Mutating a nanobody against a putative pre-16S rRNA nuclease

The nanobody covers a patch of the putative pre-16S rRNA nuclease from Arhodomonas aquaeolei where a strand runs beside a helix. The strand offers backbone groups, a valine and two threonines, while the helix presents leucine and histidine among several acidic residues. A second helix borders the patch.

Target sequence: MPERAREGHYLGFDFGLARIGVAVGEPITGGARGVTTLQAQQGAPDWDEVAALIEHWRPLALVVGIPPQHADGTESPVARASDRFARRLAGRFALPVHRTGEAMTSQAARQRLHAIGRPARGRRDKHRIDSTAAAVILEHWFAEGGTA

Starting nanobody: QVQLVESGGGLVQAGGSLRLSCAVSGRTSSIYQAGWFRQAPGKEREFVATINWREGSTLYADSVKGRFTISRDTAKNMVFLQMNSLKIEDTALYYCAVRRIPLFEPTRKESEMNYWGQGTQVTVSS

The predicted pose of the binder on its target:
Amino acid sequence: MPERAREGHYLGFDFGLARIGVAVGEPITGGARGVTTLQAQQGAPDWDEVAALIEHWRPLALVVGIPPQHADGTESPVARASDRFARRLAGRFALPVHRTGEAMTSQAARQRLHAIGRPARGRRDKHRIDSTAAAVILEHWFAEGGTA
Amino acid sequence: QVQLVESGGGLVQAGGSLRLSCAVSGRTSSIYQAGWFRQAPGKEREFVATINWREGSTLYADSVKGRFTISRDTAKNMVFLQMNSLKIEDTALYYCAVRRIPLFEPTRKESEMNYWGQGTQVTVSS
Repeated sequence: MPERAREGHYLGFDFGLARIGVAVGEPITGGARGVTTLQAQQGAPDWDEVAALIEHWRPLALVVGIPPQHADGTESPVARASDRFARRLAGRFALPVHRTGEAMTSQAARQRLHAIGRPARGRRDKHRIDSTAAAVILEHWFAEGGTA
Repeated sequence: QVQLVESGGGLVQAGGSLRLSCAVSGRTSSIYQAGWFRQAPGKEREFVATINWREGSTLYADSVKGRFTISRDTAKNMVFLQMNSLKIEDTALYYCAVRRIPLFEPTRKESEMNYWGQGTQVTVSS
């Protein structure tokens, strides 16, 4: 039995209907970084691209951010689609899939990019925001004791 | 399912120029990065240059910066390496490679390349 939590890579996903941000991180450092943003159609990515990322990083588990519900407590269509995406990940790959709540991840992603000298500017920076939001999601999950 | 064929190698005097070409065929819809690597006799294969397939951003080995230019034609599925101011030390078998992993950052690592050509010889003489 190892002396500490399982070492290895984890992939985090910032799900969206048109784009899915992806990050990689390790629980030992508690840090993550954005690595790509996948195009999606109605929440469906090219699953060959997802498989390629999984084969490349060989993650121990996957983490999906679940966006907040509508103000009236009803589940938003994006939250429903995010949960479906998590279920499809679990069904397609032999890996644990975890869910974590997300709030203000776009704002947190912009602040993080600014703090490291890479501020998101203009309309074409959405991909960096999405992948950085995925990193925030993954770091949040680590901080809540996901694999520690 | 992707095939790469290099051409354009040959013998050239130091200070001269060559242009290498790489034709990419097969299932090309998911190419994310293309690059050139080289292997001199008795040495390990080393990174030369890479280009992001969609954005066109590039990365070069320090030894070739300012002398070599990588480019691609996404409509014709071609990758090129313009080699200027050639040195004897540039003598090597030059390989074209492509990466199909959908990652933003270009890589210098040959282990991240999924498909390779057979190579074209470049020989630089004094």

All structures and mutation effects here come from computation, and none has been measured in an experiment. Residues are numbered sequentially along each chain, without an antibody numbering scheme.

At the start, binder residues Ile101 to Phe104 in CDR3 lie across the strand and helix, while Arg27 and Tyr32 in CDR1 reach target Asp48 and Glu49. Each design is made from the best one so far, called the parent, and compared with it.

Design 1 combines Y32H in CDR1 with N114D in CDR3. Tyr32 hydrogen-bonds to target Glu49 and rests against it, while Asn114 has no lasting target contact. The design is a better predicted binder and becomes the parent. His32 keeps the hydrogen bond, and Asp114 also stays off the target. Histidine may suit an acidic neighbor, but the effects of the two mutations cannot be separated.

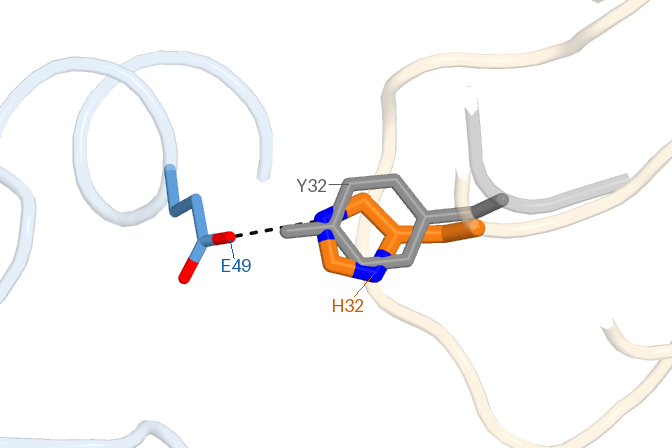
Y32H beside target Glu49, with the old side chain in gray, the new one in orange and the target in blue. Here and below, any dashes link polar atoms that lie close in one sampled model; the description keeps to bonds found in a majority of the models.

Design 2 makes I101V in CDR3, where isoleucine lies against target His56. Predicted binding is stronger, and the mutation is carried forward. Val101 touches Ala52, Leu53 and His56 on the target helix, and binder Glu55 gains a salt bridge to target Arg124. Losing one carbon probably lets this branched, nonpolar side chain settle closer to the helix.

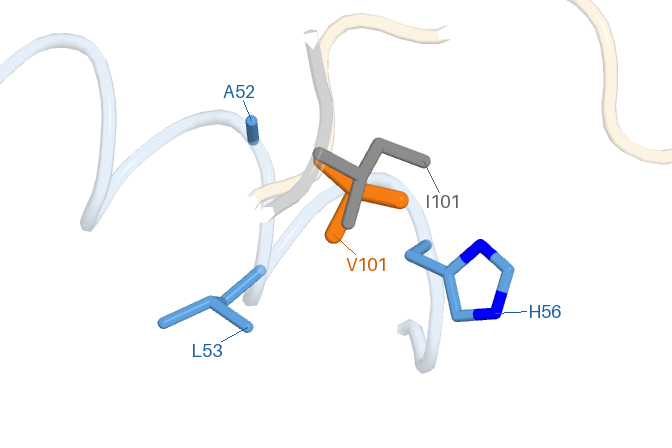
I101V with target Ala52, Leu53 and His56.

Design 3 pairs L103I with F104S in CDR3. Leu103 touches target Val35 and His56. Phe104 forms a backbone-to-backbone hydrogen bond with target Val35 and contacts Val35, Thr36, Thr37, His127 and Ser131. The pair is computed to be unfavorable and is dropped. Ile103 shifts to target His56 and Trp57. Ser104 keeps the backbone bond and adds a hydrogen bond to target Thr36, but the ring's packing is gone, as is the bridge to target Arg124. Lost nonpolar contact is a plausible cause, with either mutation contributing.

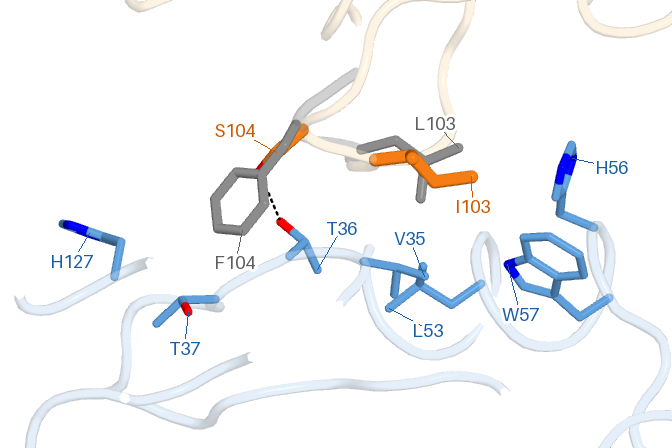
L103I and F104S among target Val35, Thr36, Thr37, His56, Trp57 and His127.

Design 4 carries R54Q in CDR2 and F104I. Arg54 forms a salt bridge with target Glu49, and Phe104 spans the target strand and second helix. Predicted binding is much weaker, so the parent stays. The model cannot place this nanobody reliably, which leaves no new contacts to read. Removing a charge pair and an aromatic ring together may weaken two separate points of attachment.

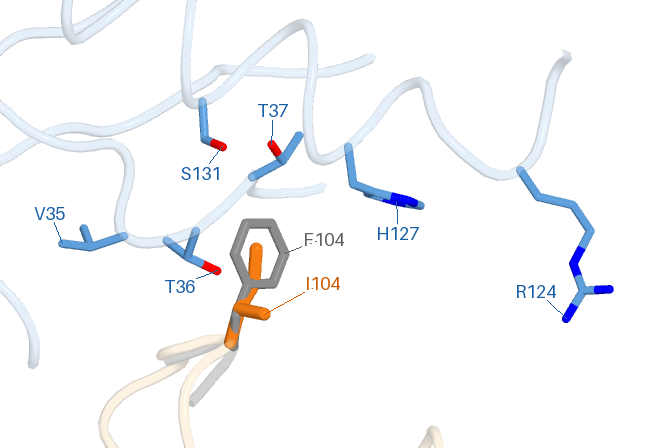
F104I with target Val35, Thr36, Thr37, Arg124, His127 and Ser131.

Design 5 introduces R54I and P102T. Arg54 pairs with target Glu49, while Pro102 in CDR3 hydrogen-bonds through its backbone to target Thr36 and nestles against Leu38, Glu49 and Leu53. This is a far poorer predicted binder and is discarded. No dependable binding geometry emerges. Isoleucine cannot form the salt bridge, and threonine lacks the ring that restrains the loop, so either loss could matter.

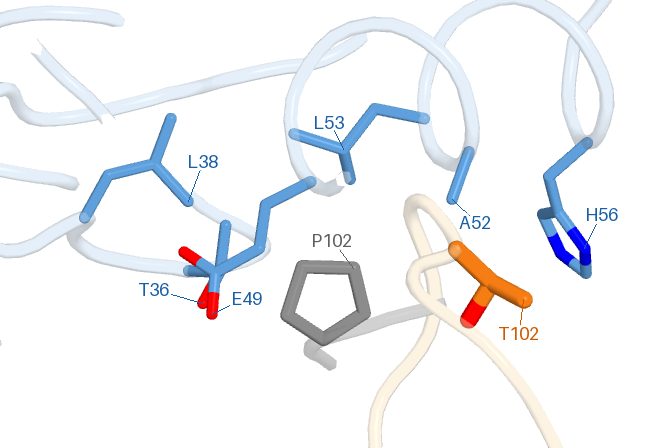
P102T, overlaid on the parent's pose, near target Thr36, Leu38, Glu49 and Leu53.

Design 6 makes the single mutation L103R, replacing the leucine that sits against target Val35 and His56. It is predicted to impair binding severely and is not kept. The position of the nanobody becomes uncertain. A long, charged side chain is probably hard to accommodate in the largely nonpolar space between strand and helix.

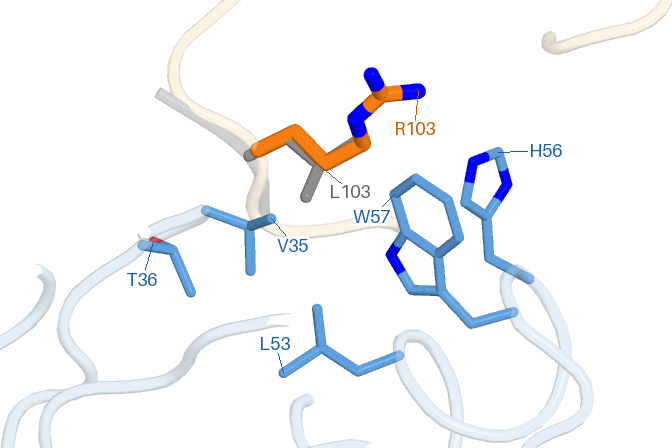
L103R with target Val35, Thr36, Leu53, His56 and Trp57.

Design 7 tests F104H, where phenylalanine covers target Val35 to Thr37 and reaches His127 and Ser131. The mutation is predicted to be deleterious, and phenylalanine stays. His104 retains the backbone bond, still touches target Val35 and Thr36, and adds a hydrogen bond to the Gly34 backbone. Contact with target Thr37, His127 and Ser131 disappears, along with the Arg124 bridge. As with serine, an extra hydrogen bond does not appear to make up for the larger nonpolar ring.

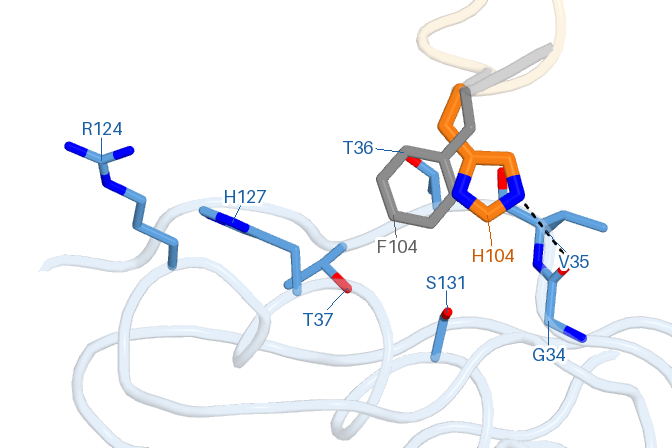
F104H with target Gly34 to Thr37, Arg124, His127 and Ser131.

Design 8 makes N52S in CDR2, at an asparagine with no persistent target contact. The mutation is predicted to be neutral, and the parent is retained. Ser52 does not engage the target either. The bridge from binder Glu55 to target Arg124 is lost at no evident cost, which suggests that it contributes little.

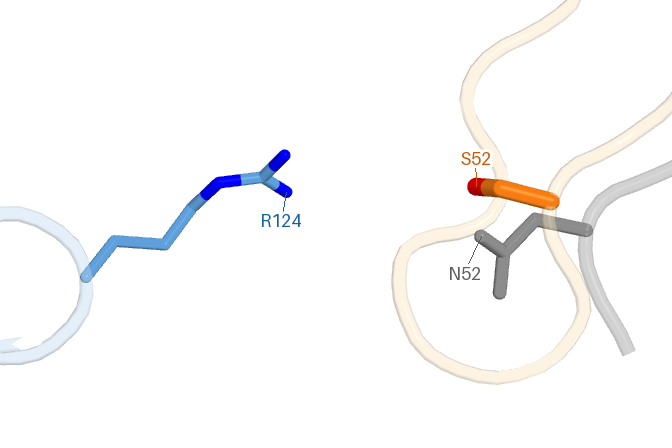
N52S with target Arg124.

Design 9 joins R100G and P102V in CDR3. Arg100 forms a salt bridge with target Glu55, and Pro102 sits between target Thr36, Leu38 and the helix. The combination is computed to be highly unfavorable and is set aside. The modelled complex is too uncertain to describe. Besides removing a charge pair, adding a glycine and taking away a proline could loosen the loop.

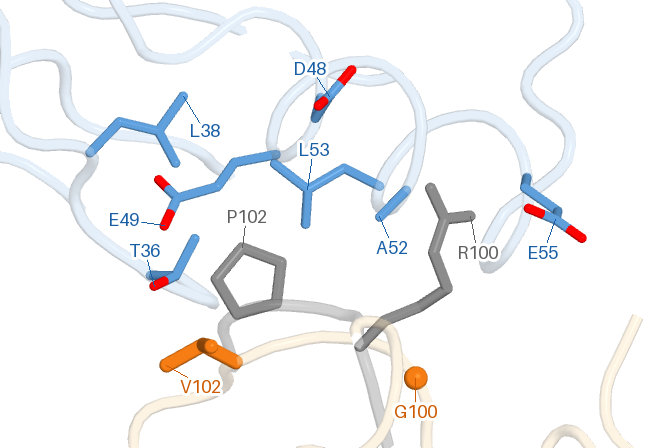
R100G and P102V near target Thr36, Leu38, Glu49, Leu53 and Glu55.

Design 10 makes L103A at the leucine contacting target Val35 and His56. Predicted binding is weaker, so leucine remains. Ala103 only grazes target Val35 and Thr36, and binder Pro102 now leans on Thr36 without its hydrogen bond. Leucine's bulk seems both to fill this space and to keep the neighboring backbone aligned with the strand.

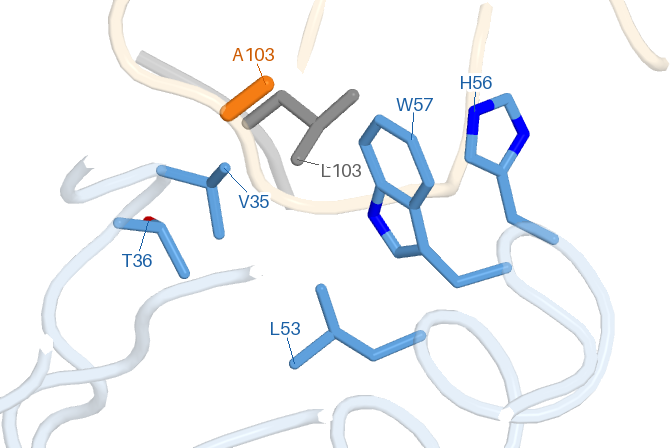
L103A with target Val35, Thr36, Leu53, His56 and Trp57.

Design 11 combines I31V in CDR1 with P106L in CDR3. Neither original residue holds a steady contact with the target. The pair is predicted to improve binding, and this design becomes the parent. Val31 and Leu106 make no lasting contacts either, so the interface does not explain the gain, and neither mutation can be credited alone.

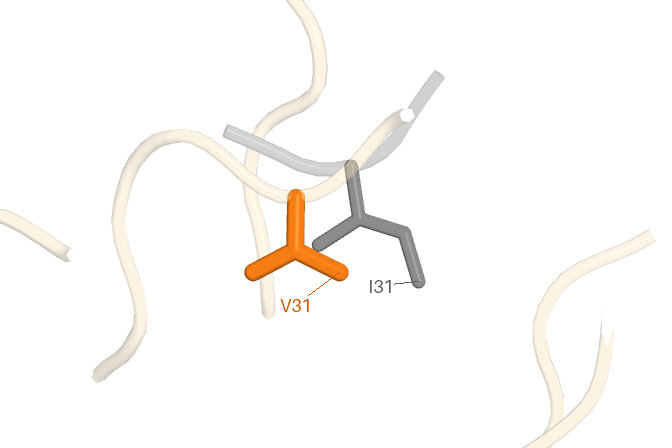
I31V, with no target residue near enough to be drawn.

Design 12 carries P102H and E112L in CDR3. Pro102 contacts target Thr36, Leu38, Glu49 and Leu53, whereas Glu112 just brushes His56. The pair is predicted to be strongly deleterious and is dropped. There is no trustworthy placement to inspect. Histidine may not fit the space that proline occupies, although a cost from E112L cannot be excluded.

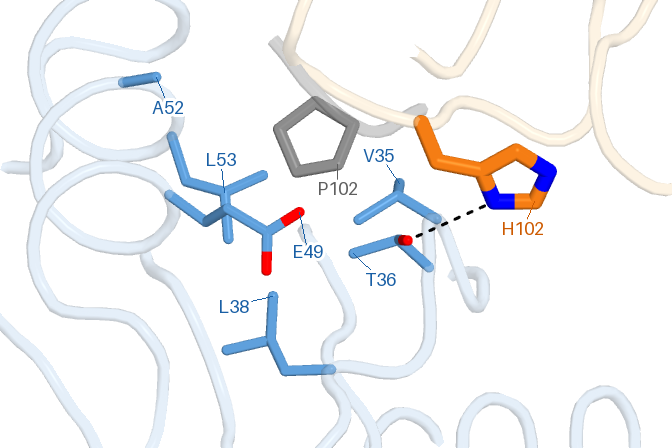
P102H among target Val35, Thr36, Leu38, Glu49, Ala52 and Leu53.

Design 13 makes E105G in CDR3, where glutamate has only glancing contact with target Arg33. The result is a much poorer predicted binder, and glutamate stays. Gly105 has no stable target contact, but so small a change in contacts does not account for so large an effect. Glycine may make the loop too flexible, or attraction to Arg33 may count even at a distance.

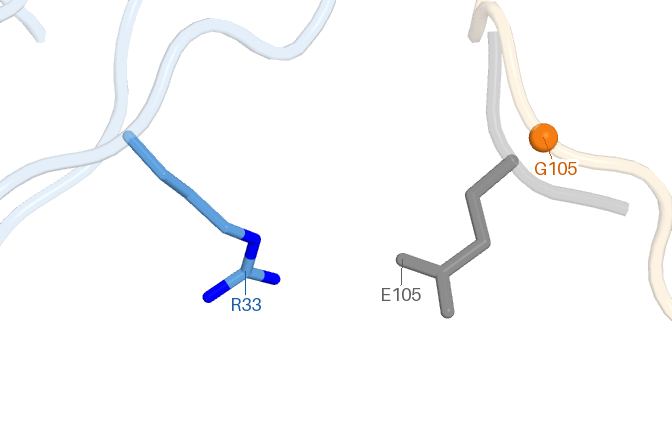
E105G beside target Arg33.

Design 14 pairs R27N in CDR1 with V101G. Arg27 forms salt bridges with target Asp46 and Asp48, and Val101 rests on target Ala52, Leu53 and His56. Predicted binding is far weaker, and neither mutation is kept. The model finds no convincing arrangement of the two proteins. The likely costs are the lost charge beside the aspartates and the missing side chain on the helix, in unknown proportion.

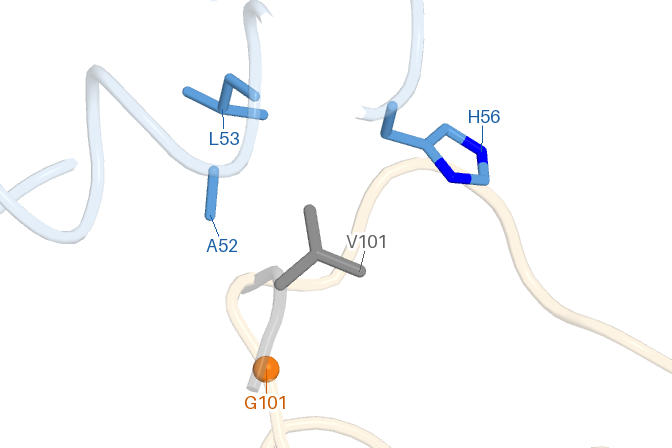
V101G with target Ala52, Leu53 and His56.

Design 15 introduces R100P and V101A, replacing the partner of target Glu55 and the valine on the helix. The pair is computed to be unfavorable, leaving the parent unchanged. Pro100 only skims target Ala52, while Ala101 reaches the same residues as valine. Binder Arg99 and Asp114 now meet target His56, but Leu103 leaves it, and Arg27 loses its bridge to target Asp48. The interface appears to rearrange without making up for the lost charge pairs.

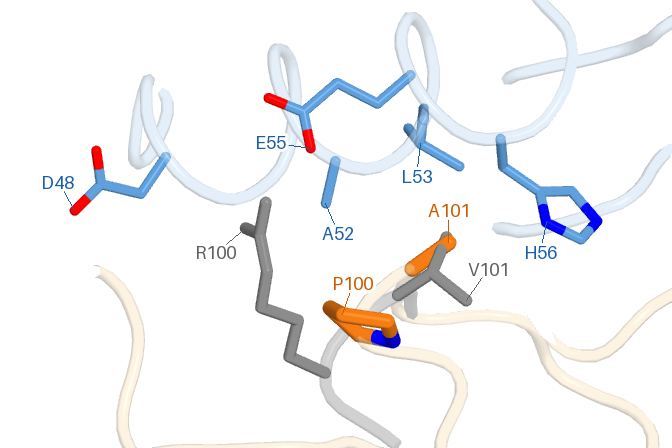
R100P and V101A with target Asp48, Ala52, Leu53, Glu55 and His56.

Design 16 combines P102Y with E105Q. Pro102 lies between the target strand and helix, and Glu105 lightly touches target Arg33. These mutations are predicted to impair binding greatly and are discarded. The binding geometry is again unresolved. Tyrosine is probably too large for the proline site, and losing the charge at position 105 may add to the cost.

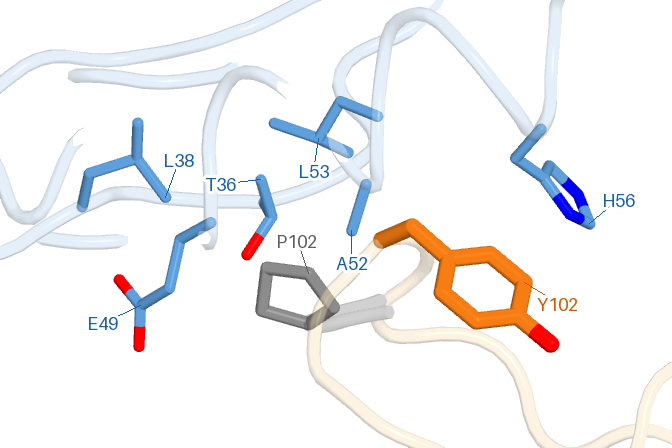
P102Y, overlaid on the parent's pose, near target Thr36, Leu38, Glu49 and Leu53.

Design 17 makes H32Y and V101I, restoring two starting residues. In the parent, His32 hydrogen-bonds to and lies against target Glu49, and Val101 touches Ala52, Leu53 and His56. Predicted binding is much weaker, and the parent stands. Tyr32 makes the same contacts as histidine, but Ile101 reaches only His56. Binder Glu105 also gains a salt bridge to target Arg33. The result agrees with the preference for valine in design 2, though position 32 may share in the effect.

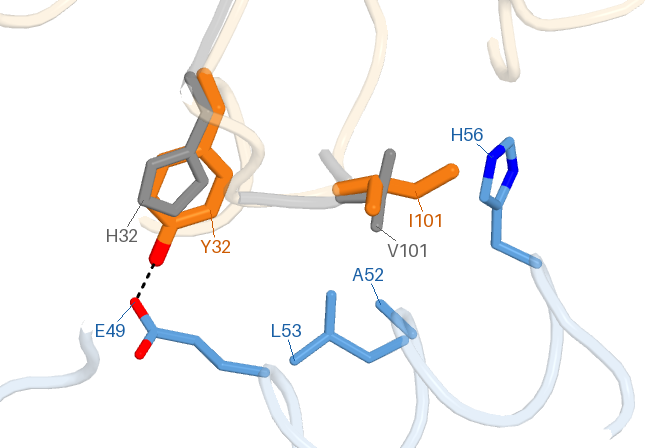
H32Y and V101I with target Glu49, Ala52, Leu53 and His56.

The best overall is design 11, which carries I31V, Y32H, I101V, P106L and N114D. It is a far better predicted binder than the starting nanobody, and its interface is modelled with moderate confidence.

Final nanobody: QVQLVESGGGLVQAGGSLRLSCAVSGRTSSVHQAGWFRQAPGKEREFVATINWREGSTLYADSVKGRFTISRDTAKNMVFLQMNSLKIEDTALYYCAVRRVPLFELTRKESEMDYWGQGTQVTVSS

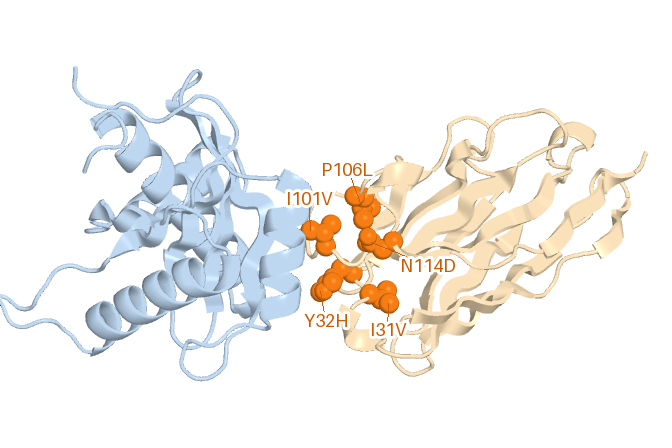
The final complex, with the target in pale blue, the binder in pale orange and the side chains that differ from the start as orange spheres.

The predictions favor a nonpolar core at binder positions 101 to 104, held to target Val35 and Thr36 by backbone hydrogen bonds. Single mutations support valine over isoleucine at 101 against the helix, leucine over alanine or arginine at 103, and phenylalanine over histidine at 104, where the ring reaches target His127 and Ser131. Proline appears best at 102, though it is only ever replaced alongside another mutation. Glutamate is strongly preferred to glycine at 105 despite its slight contact.

Around this core, the favored design meets target acids with basic or hydrogen-bonding side chains: binder Arg27 faces Asp46 and Asp48, binder His32 and Arg54 face Glu49, and binder Arg100 faces Glu55. Support for these comes only from paired mutations. The predictions argue against removing those arginines, putting glycine into the contact loop, placing a charge in the core, or trading its nonpolar packing for an extra hydrogen bond.